# Side-chain changes in a minibinder against a DUF1652 protein

The target was a DUF1652 domain-containing protein from Pseudomonadaceae. Its binding site combined an exposed strand edge with a neighboring helical surface carrying both hydrophobic and acidic side chains.

Target sequence: MTQFRRLDVEAVLHEAYPLFNFSCYREEGGRYSIRLSSQLADMPCTTVVGIHGDELSSAGRVRSLGLELIDSFID

Starting binder, 87 residues: PSIEELAEEIYNYGVNVYYNVEGGPIVKVIIKLLKASDSAIERVINFARSLGGRVERGSEKAILVEISRDKLKEVLIFVRDLMRRLQ

Structure prediction before any mutation:
């Protein structure tokens, strides 16, 4: 069984946003979840679900998603 | 239907829904209505606000909604019905 990872999403996000931690998980139904947190703040992780693979299809899209997640879910 | 089931269904109409799973009664959600007109997006904004949601326009075709968890389901049902009529 071959693992399908078209792009190293965690590496792209870490390079773009080094002050944040990102973990990307494949879920059922071809959806993804991303767990994120700030390295500078003592705050709990936030897990965002429902992410579709087309948002992860290029480094540019991954960077745009990462910024959107930071702006929307990290206070 | 569950929020997950609704989100999967409306993806077929070009709608992406990303939401956090943590926290209490208030949820933050990004709704991207990729195939909707600006007027249709405004109808979704107005509906979510009528339910007490805080709504901001995000990137193109995206809205940022902060709303009670039980009201999110009503918003997603509204989006589903709206997009079905526009298909």
């Amino acid at each position: 069984m071959t693992q399908f990872r078209r792009l190293d999403v965690e590496a792209v996000l870490h390079e773009a946003y080094p002050l944040f931690n990102f973990s990307c998980y494949r879920e059922e139904g071809g959806r993804y979840s991303i767990r994120l947190s700030s390295q500078l703040a003592d705050m709990p992780c936030t897990t965002v679900v429902g992410i579709h693979g087309d948002e992860l299809s290029s480094a540019g899209r991954v960077r745009s998603l990462g910024l959107e997640l930071i702006d929307s879910f990290i206070d | 239907p569950s929020i997950e089931e609704l989100a999967e269904e409306i993806y077929n109409y070009g709608v992406n829904v990303y939401y956090n799973v943590e926290g209490g009664p208030i949820v933050k959600v990004i709704i991207k209505l990729l195939k909707a007109s600006d007027s249709a997006i405004e109808r979704v904004i107005n509906f979510a606000r009528s339910l007490g949601g805080r709504v901001e326009r995000g990137s193109e075709k995206a809205i940022l909604v902060e709303i009670s968890r039980d009201k999110l389901k009503e918003v997603l049902i509204f989006v589903r019905d709206l997009m079905r009529r526009l298909q």

Each variant was built on the running best and compared with it, and every mutation was in the binder. All structures and outcomes were computed predictions, with no experiment to confirm them.

## 1. V15S

According to the model, V15S likely weakened binding. Neither valine nor serine at this first-strand position made steady contact with the target, so direct contacts did not explain the drop. Serine favors strands less than valine does and may have supported the binder's fold less well. The starting design stayed.

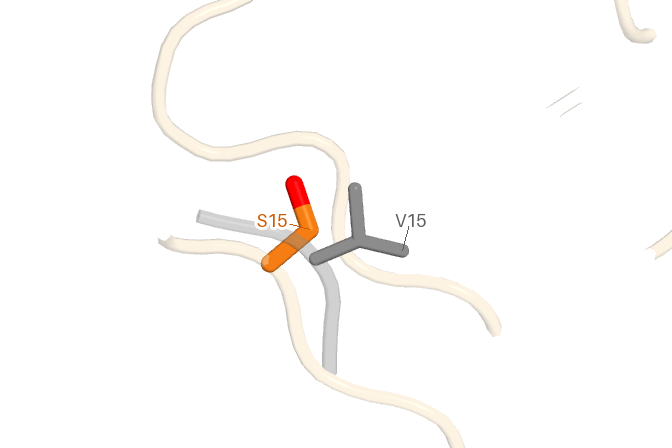
V15S, with the old side chain gray and the new one orange; target residues, blue in close-ups, were too distant to draw. Each close-up shows one of several predicted models, with close polar atoms joined by dashes; the text counts only contacts that most of the models share.

## 2. E22D

In the E22D variant, the binder's predicted hold on the target was stronger. Glutamate in this loop had rested against target T46 and T47, hydrogen bonding to both the backbone and side chain of T47. Aspartate kept the T46 contact and the backbone bond, while binder L64 gained contact with target S72.

The charge was unchanged, so the shorter side chain probably fitted better beside the target strand. E22D was carried forward.

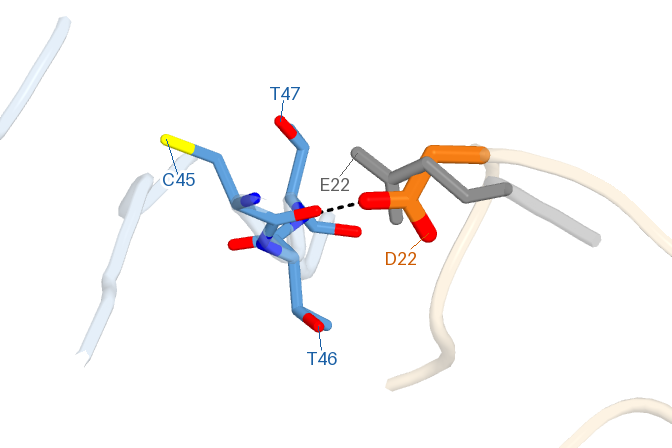
E22D beside target C45, T46 and T47.

## 3. N16L/S59D

Swapped into the running best, N16L/S59D left modelled binding about the same. Position 16, in the first strand, only grazed target E55 before and after, and position 59, in the third, lost a faint contact with target E68. Binder Y18 and K32 lost contacts with target E55, while binder Y11 gained a hydrogen bond to target D54, perhaps compensating. Neither mutation was kept.

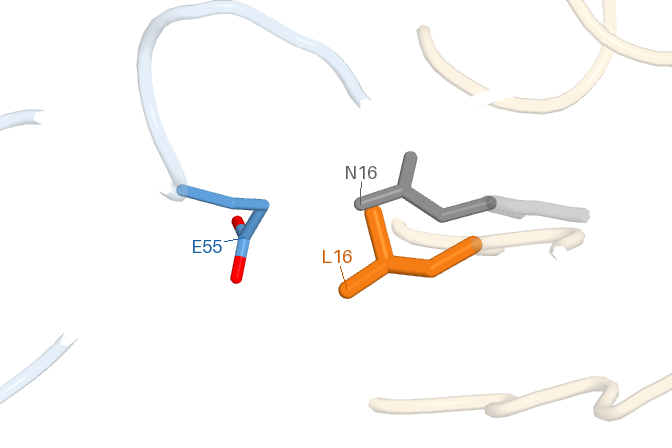
N16L near target E55.

## 4. A7Q

The A7Q variant's affinity was estimated to be higher than that of the running best. Alanine in the first helix had no steady partner, whereas Q7 made a backbone hydrogen bond with target R31. Hydrogen bonds also appeared from binder Y11 to target D54 and from binder N16 to target E55, so the benefit may have been partly indirect. A7Q joined E22D in the running best.

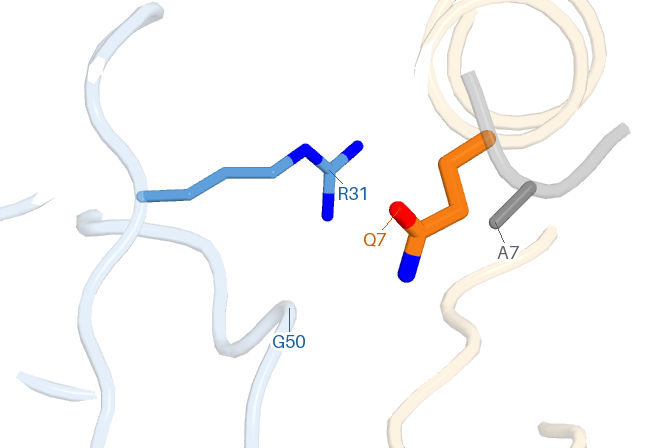
A7Q with target R31 and G50.

## 5. V21L

The model suggested that V21L diminished binding. Valine, in the loop after the first strand, had paired its backbone with target T47 and nestled against T47 and V49. Leucine preserved the backbone bond and the V49 contact but lost the packing on T47. Valine's compact, beta-branched shape probably suited this spot better, and it stayed.

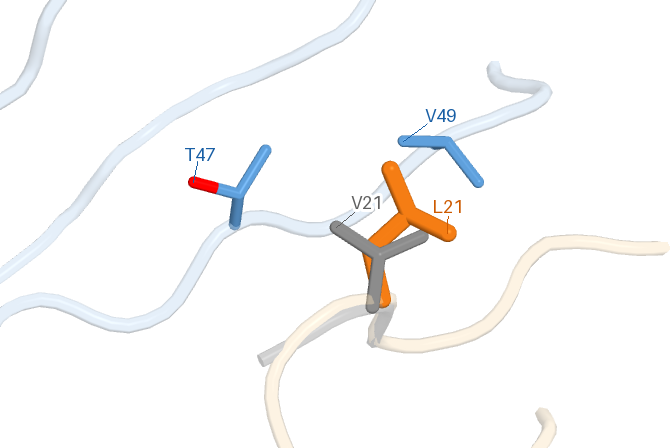
V21L against target T47 and V49.

## 6. K32H

With K32H, the binder's computed grip was essentially unchanged. Lysine in the second strand had formed salt bridges with target E55 and E68. Histidine instead leaned on E68 and hydrogen bonded to it, and new bonds linked binder Y11 to target H52 and binder K28 to the backbone of target S72. These may have offset the lost salt bridges. K32 was retained.

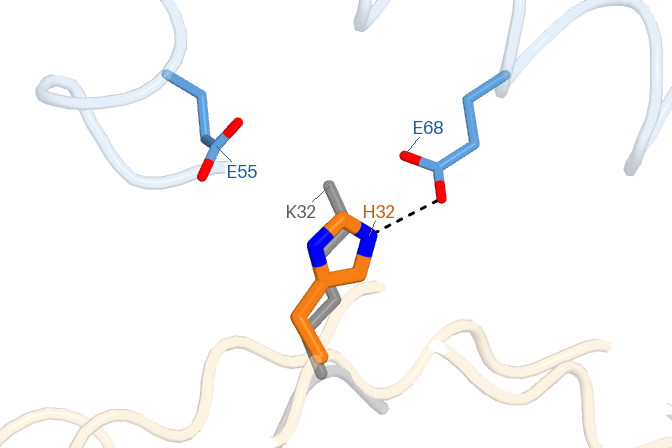
K32H with target E55 and E68.

## 7. K32Y

Introduced into the running best, K32Y impaired predicted binding. Tyrosine gave up the salt bridges and only brushed target E68, and binder L64 lost contact with target S72. Together with the histidine result, this suggested that position 32 needed a real polar interaction with the acidic patch. The mutation was dropped.

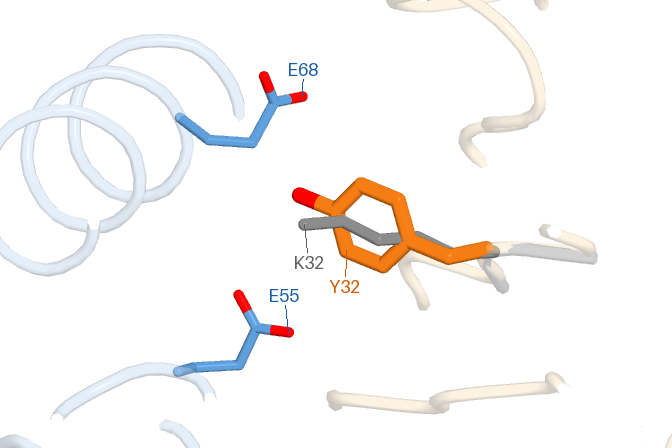
K32Y with target E55 and E68.

## 8. N20Y/K32M

Estimated affinity for N20Y/K32M fell far below that of the running best. Binder N20, in the first strand, had lain against target F73, while K32 bridged target E55 and E68. The model could not place this variant reliably, so its contacts were unknown.

Tyrosine may have crowded the interface, and methionine could not form salt bridges, but neither mutation was tested alone. Both were discarded.

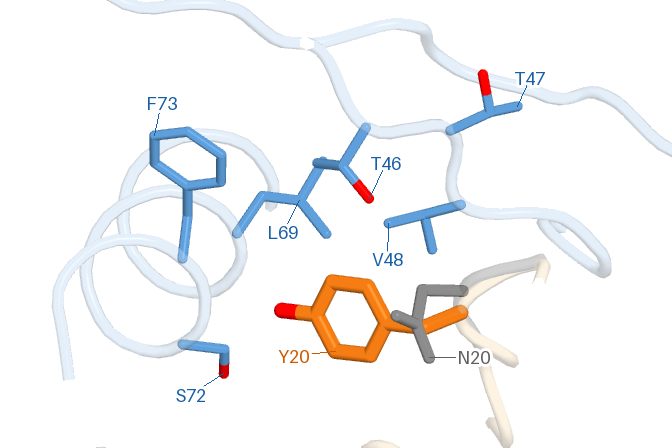
N20Y among target T46, T47, V48, L69, S72 and F73.

## 9. Q7T/Y11H

Going by the model, Q7T/Y11H likely had little effect on binding. In the first helix, threonine traded the hydrogen bond with target R31 for a glancing contact. Histidine still sat against target H52 but lacked tyrosine's bond to target D54. Those hydrogen bonds therefore seemed dispensable, at least in this combination. The running best kept Q7 and Y11.

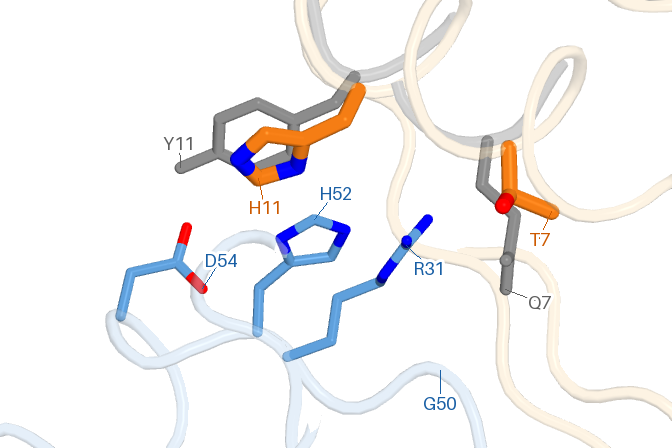
Q7T/Y11H with target R31, G50, H52 and D54.

## 10. I30R

In the I30R variant, the predicted hold on the target stayed about level. Isoleucine in the second strand had touched target E68, S72 and F73. Arginine lost F73 but lay along E68, formed a salt bridge with it and hydrogen bonded to S72. Polar gains apparently balanced the lost hydrophobic packing, and the mutation was not adopted.

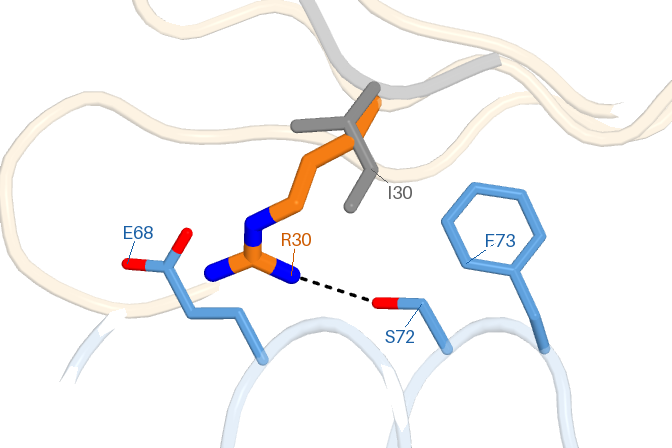
I30R facing target E68, S72 and F73.

## 11. Q7E/V21F

Placed in the running best, Q7E/V21F sharply reduced modelled binding. Glutamate replaced the hydrogen bond to target R31 with a salt bridge. Phenylalanine, like leucine earlier, kept the backbone bond to target T47 and contact with V49 but lost the T47 packing. Binder D22 also lost its target T46 contact and T47 backbone bond, and binder Y18 came away from target G50.

A bulky ring disturbing the loop was a plausible cause, although the pair did not isolate it. Neither mutation was carried forward.

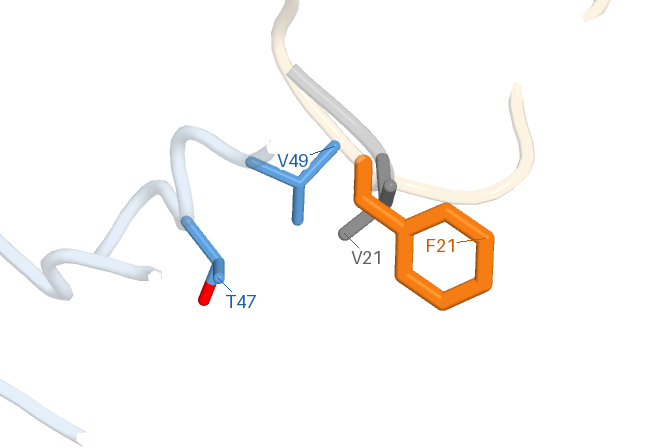
V21F against target T47 and V49.

## 12. D22Q

The D22Q variant's affinity was estimated to be lower than that of the running best. In that design, aspartate contacted target T46 and T47 and hydrogen bonded to the T47 backbone and side chain. Glutamine merely skimmed T46. Since glutamate had also ranked below aspartate, extra length was the likely problem. D22 stayed.

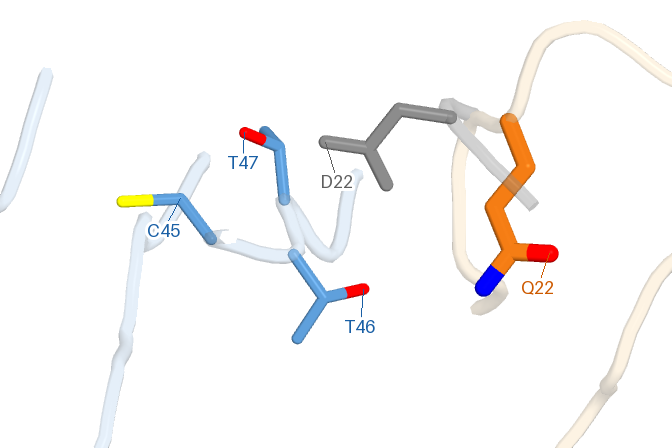
D22Q beside target C45, T46 and T47.

## 13. I30V/G58L

The model indicated that I30V/G58L likely enhanced binding. The smaller valine kept contact with target F73 but gave up E68 and S72. Leucine, replacing a third-strand glycine with no steady target contact, lightly touched those same two residues.

These contacts hardly explained the gain. Replacing a flexible glycine may have steadied the sheet, but neither mutation could be credited alone. Both entered the running best.

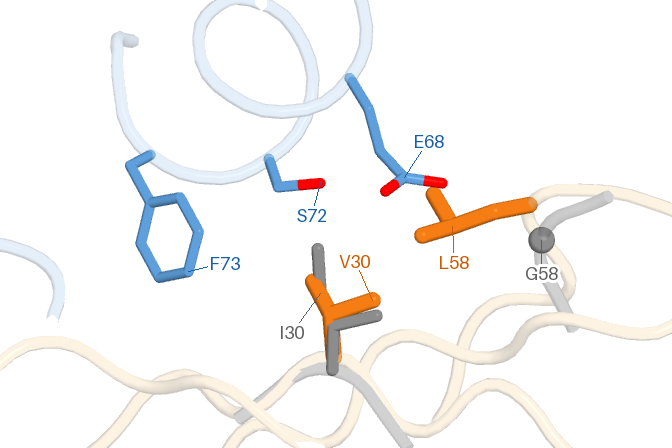
I30V/G58L facing target E68, S72 and F73.

## 14. L64F

With L64F, the binder's expected hold was much the same. Both side chains reached target S72 from the fourth strand, and the larger ring found no new partner. The hydrogen bond from binder N16 to target E55 disappeared with little apparent cost. L64 was retained.

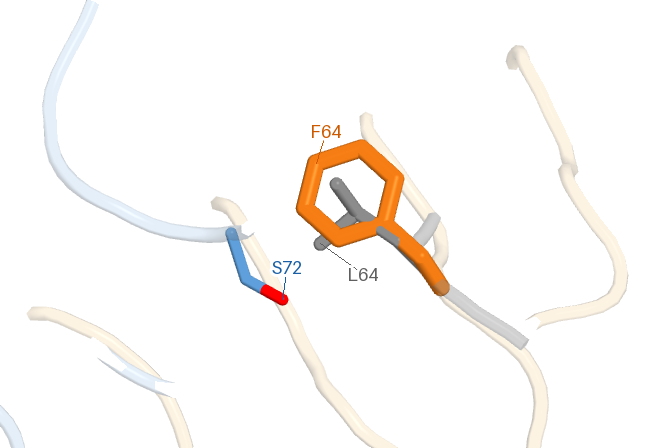
L64F next to target S72.

## 15. D22N

Swapped into the running best, D22N did not appreciably alter predicted binding. Asparagine kept the target T46 contact and T47 backbone bond, lost the other T47 contacts and added a bond to the backbone of target C45. It matched aspartate in size, suggesting that a short polar side chain mattered more here than negative charge. D22 remained.

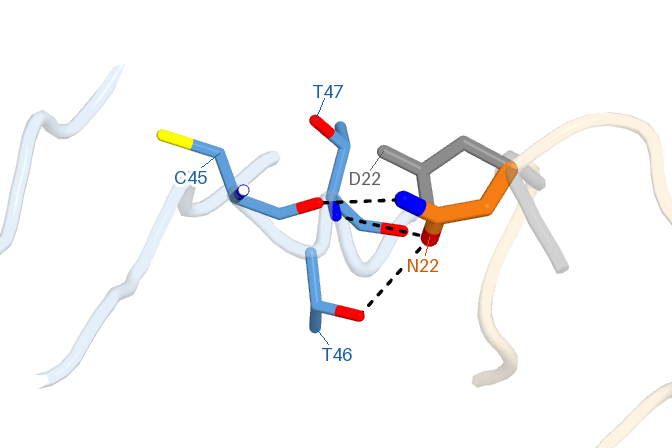
D22N beside target C45, T46 and T47.

## 16. Y18E

The Y18E variant's estimated affinity was far lower than that of the running best. From the first strand, tyrosine had packed among target V48, G50, I51, L65, L69 and F73 and hydrogen bonded to target E68. With glutamate, the model found no trustworthy bound arrangement.

Losing the ring probably emptied a hydrophobic pocket, while the new negative charge would have been poorly accommodated near the target's acids. Y18 stayed.

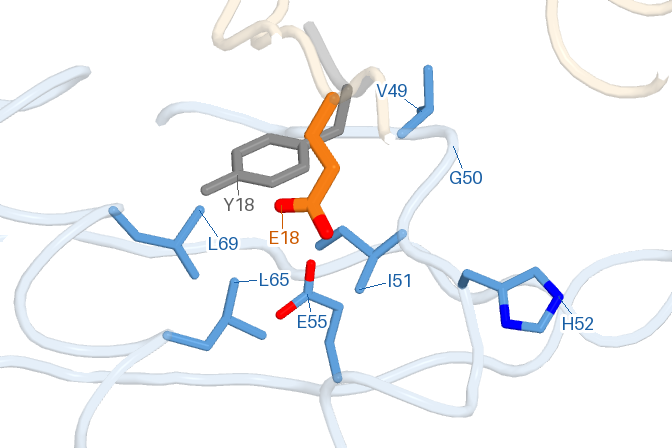
Y18E laid onto the earlier design's pose, with target V49, G50, I51, H52, E55, L65 and L69.

## 17. Y19F/V30N

By the model's account, Y19F/V30N likely weakened binding. In the first strand, phenylalanine preserved tyrosine's backbone pairing and packing with target V49. Asparagine exchanged valine's contact with target F73 for a hydrogen bond to target S72.

Arginine had lost F73 without penalty, but it had also gained a salt bridge. Uncompensated loss of packing was thus one possible cause, though Y19F could have contributed. Neither mutation was kept.

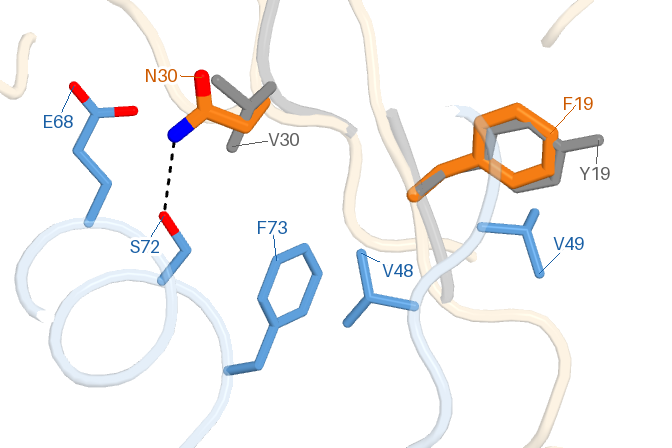
Y19F/V30N with target V48, V49, E68, S72 and F73.

## What this target wanted from a binder

The best design overall was A7Q/E22D/I30V/G58L. Its predicted binding was far better than the starting design's, and its interface was modelled with confidence.

Final sequence: PSIEELQEEIYNYGVNVYYNVDGGPIVKVVIKLLKASDSAIERVINFARSLGGRVERLSEKAILVEISRDKLKEVLIFVRDLMRRLQ

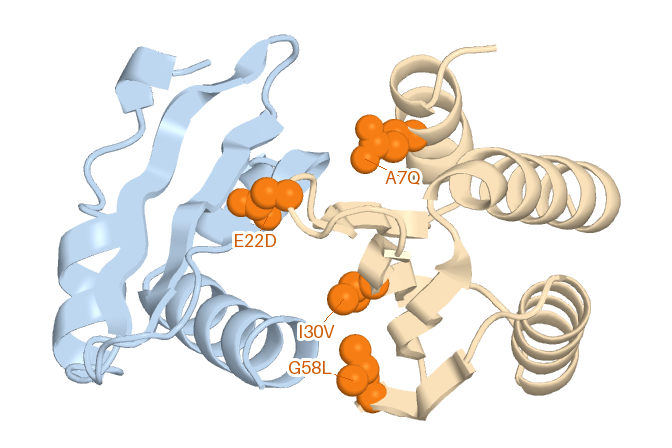
The final complex, with the target pale blue, the binder pale orange and side chains that differ from the start as orange spheres.

The predictions favored a binder that paired the backbones of positions 19 and 21 with target V49 and T47 and set the ring of Y18 between the target's strand and helix. In the adjoining binder loop, they preferred compact valine at 21 and a short polar residue, aspartate or asparagine, at 22.

Around that core, binder N20, K28 and V30 gathered on target F73, with K28 also bridging to target D75. Binder position 32 did best with lysine or histidine engaging target E68. Glutamine beat alanine at 7, and V30 with L58 was favored as a pair. In the binder's first helix, E8 bridged to target R31 and Y11 covered target H52.

The predictions argued against glutamate at 18, larger side chains at 21, longer ones at 22, tyrosine at 32 and the pairs N20Y/K32M and Y19F/V30N. They also disfavored serine at 15, even though that position made no steady contact with the target.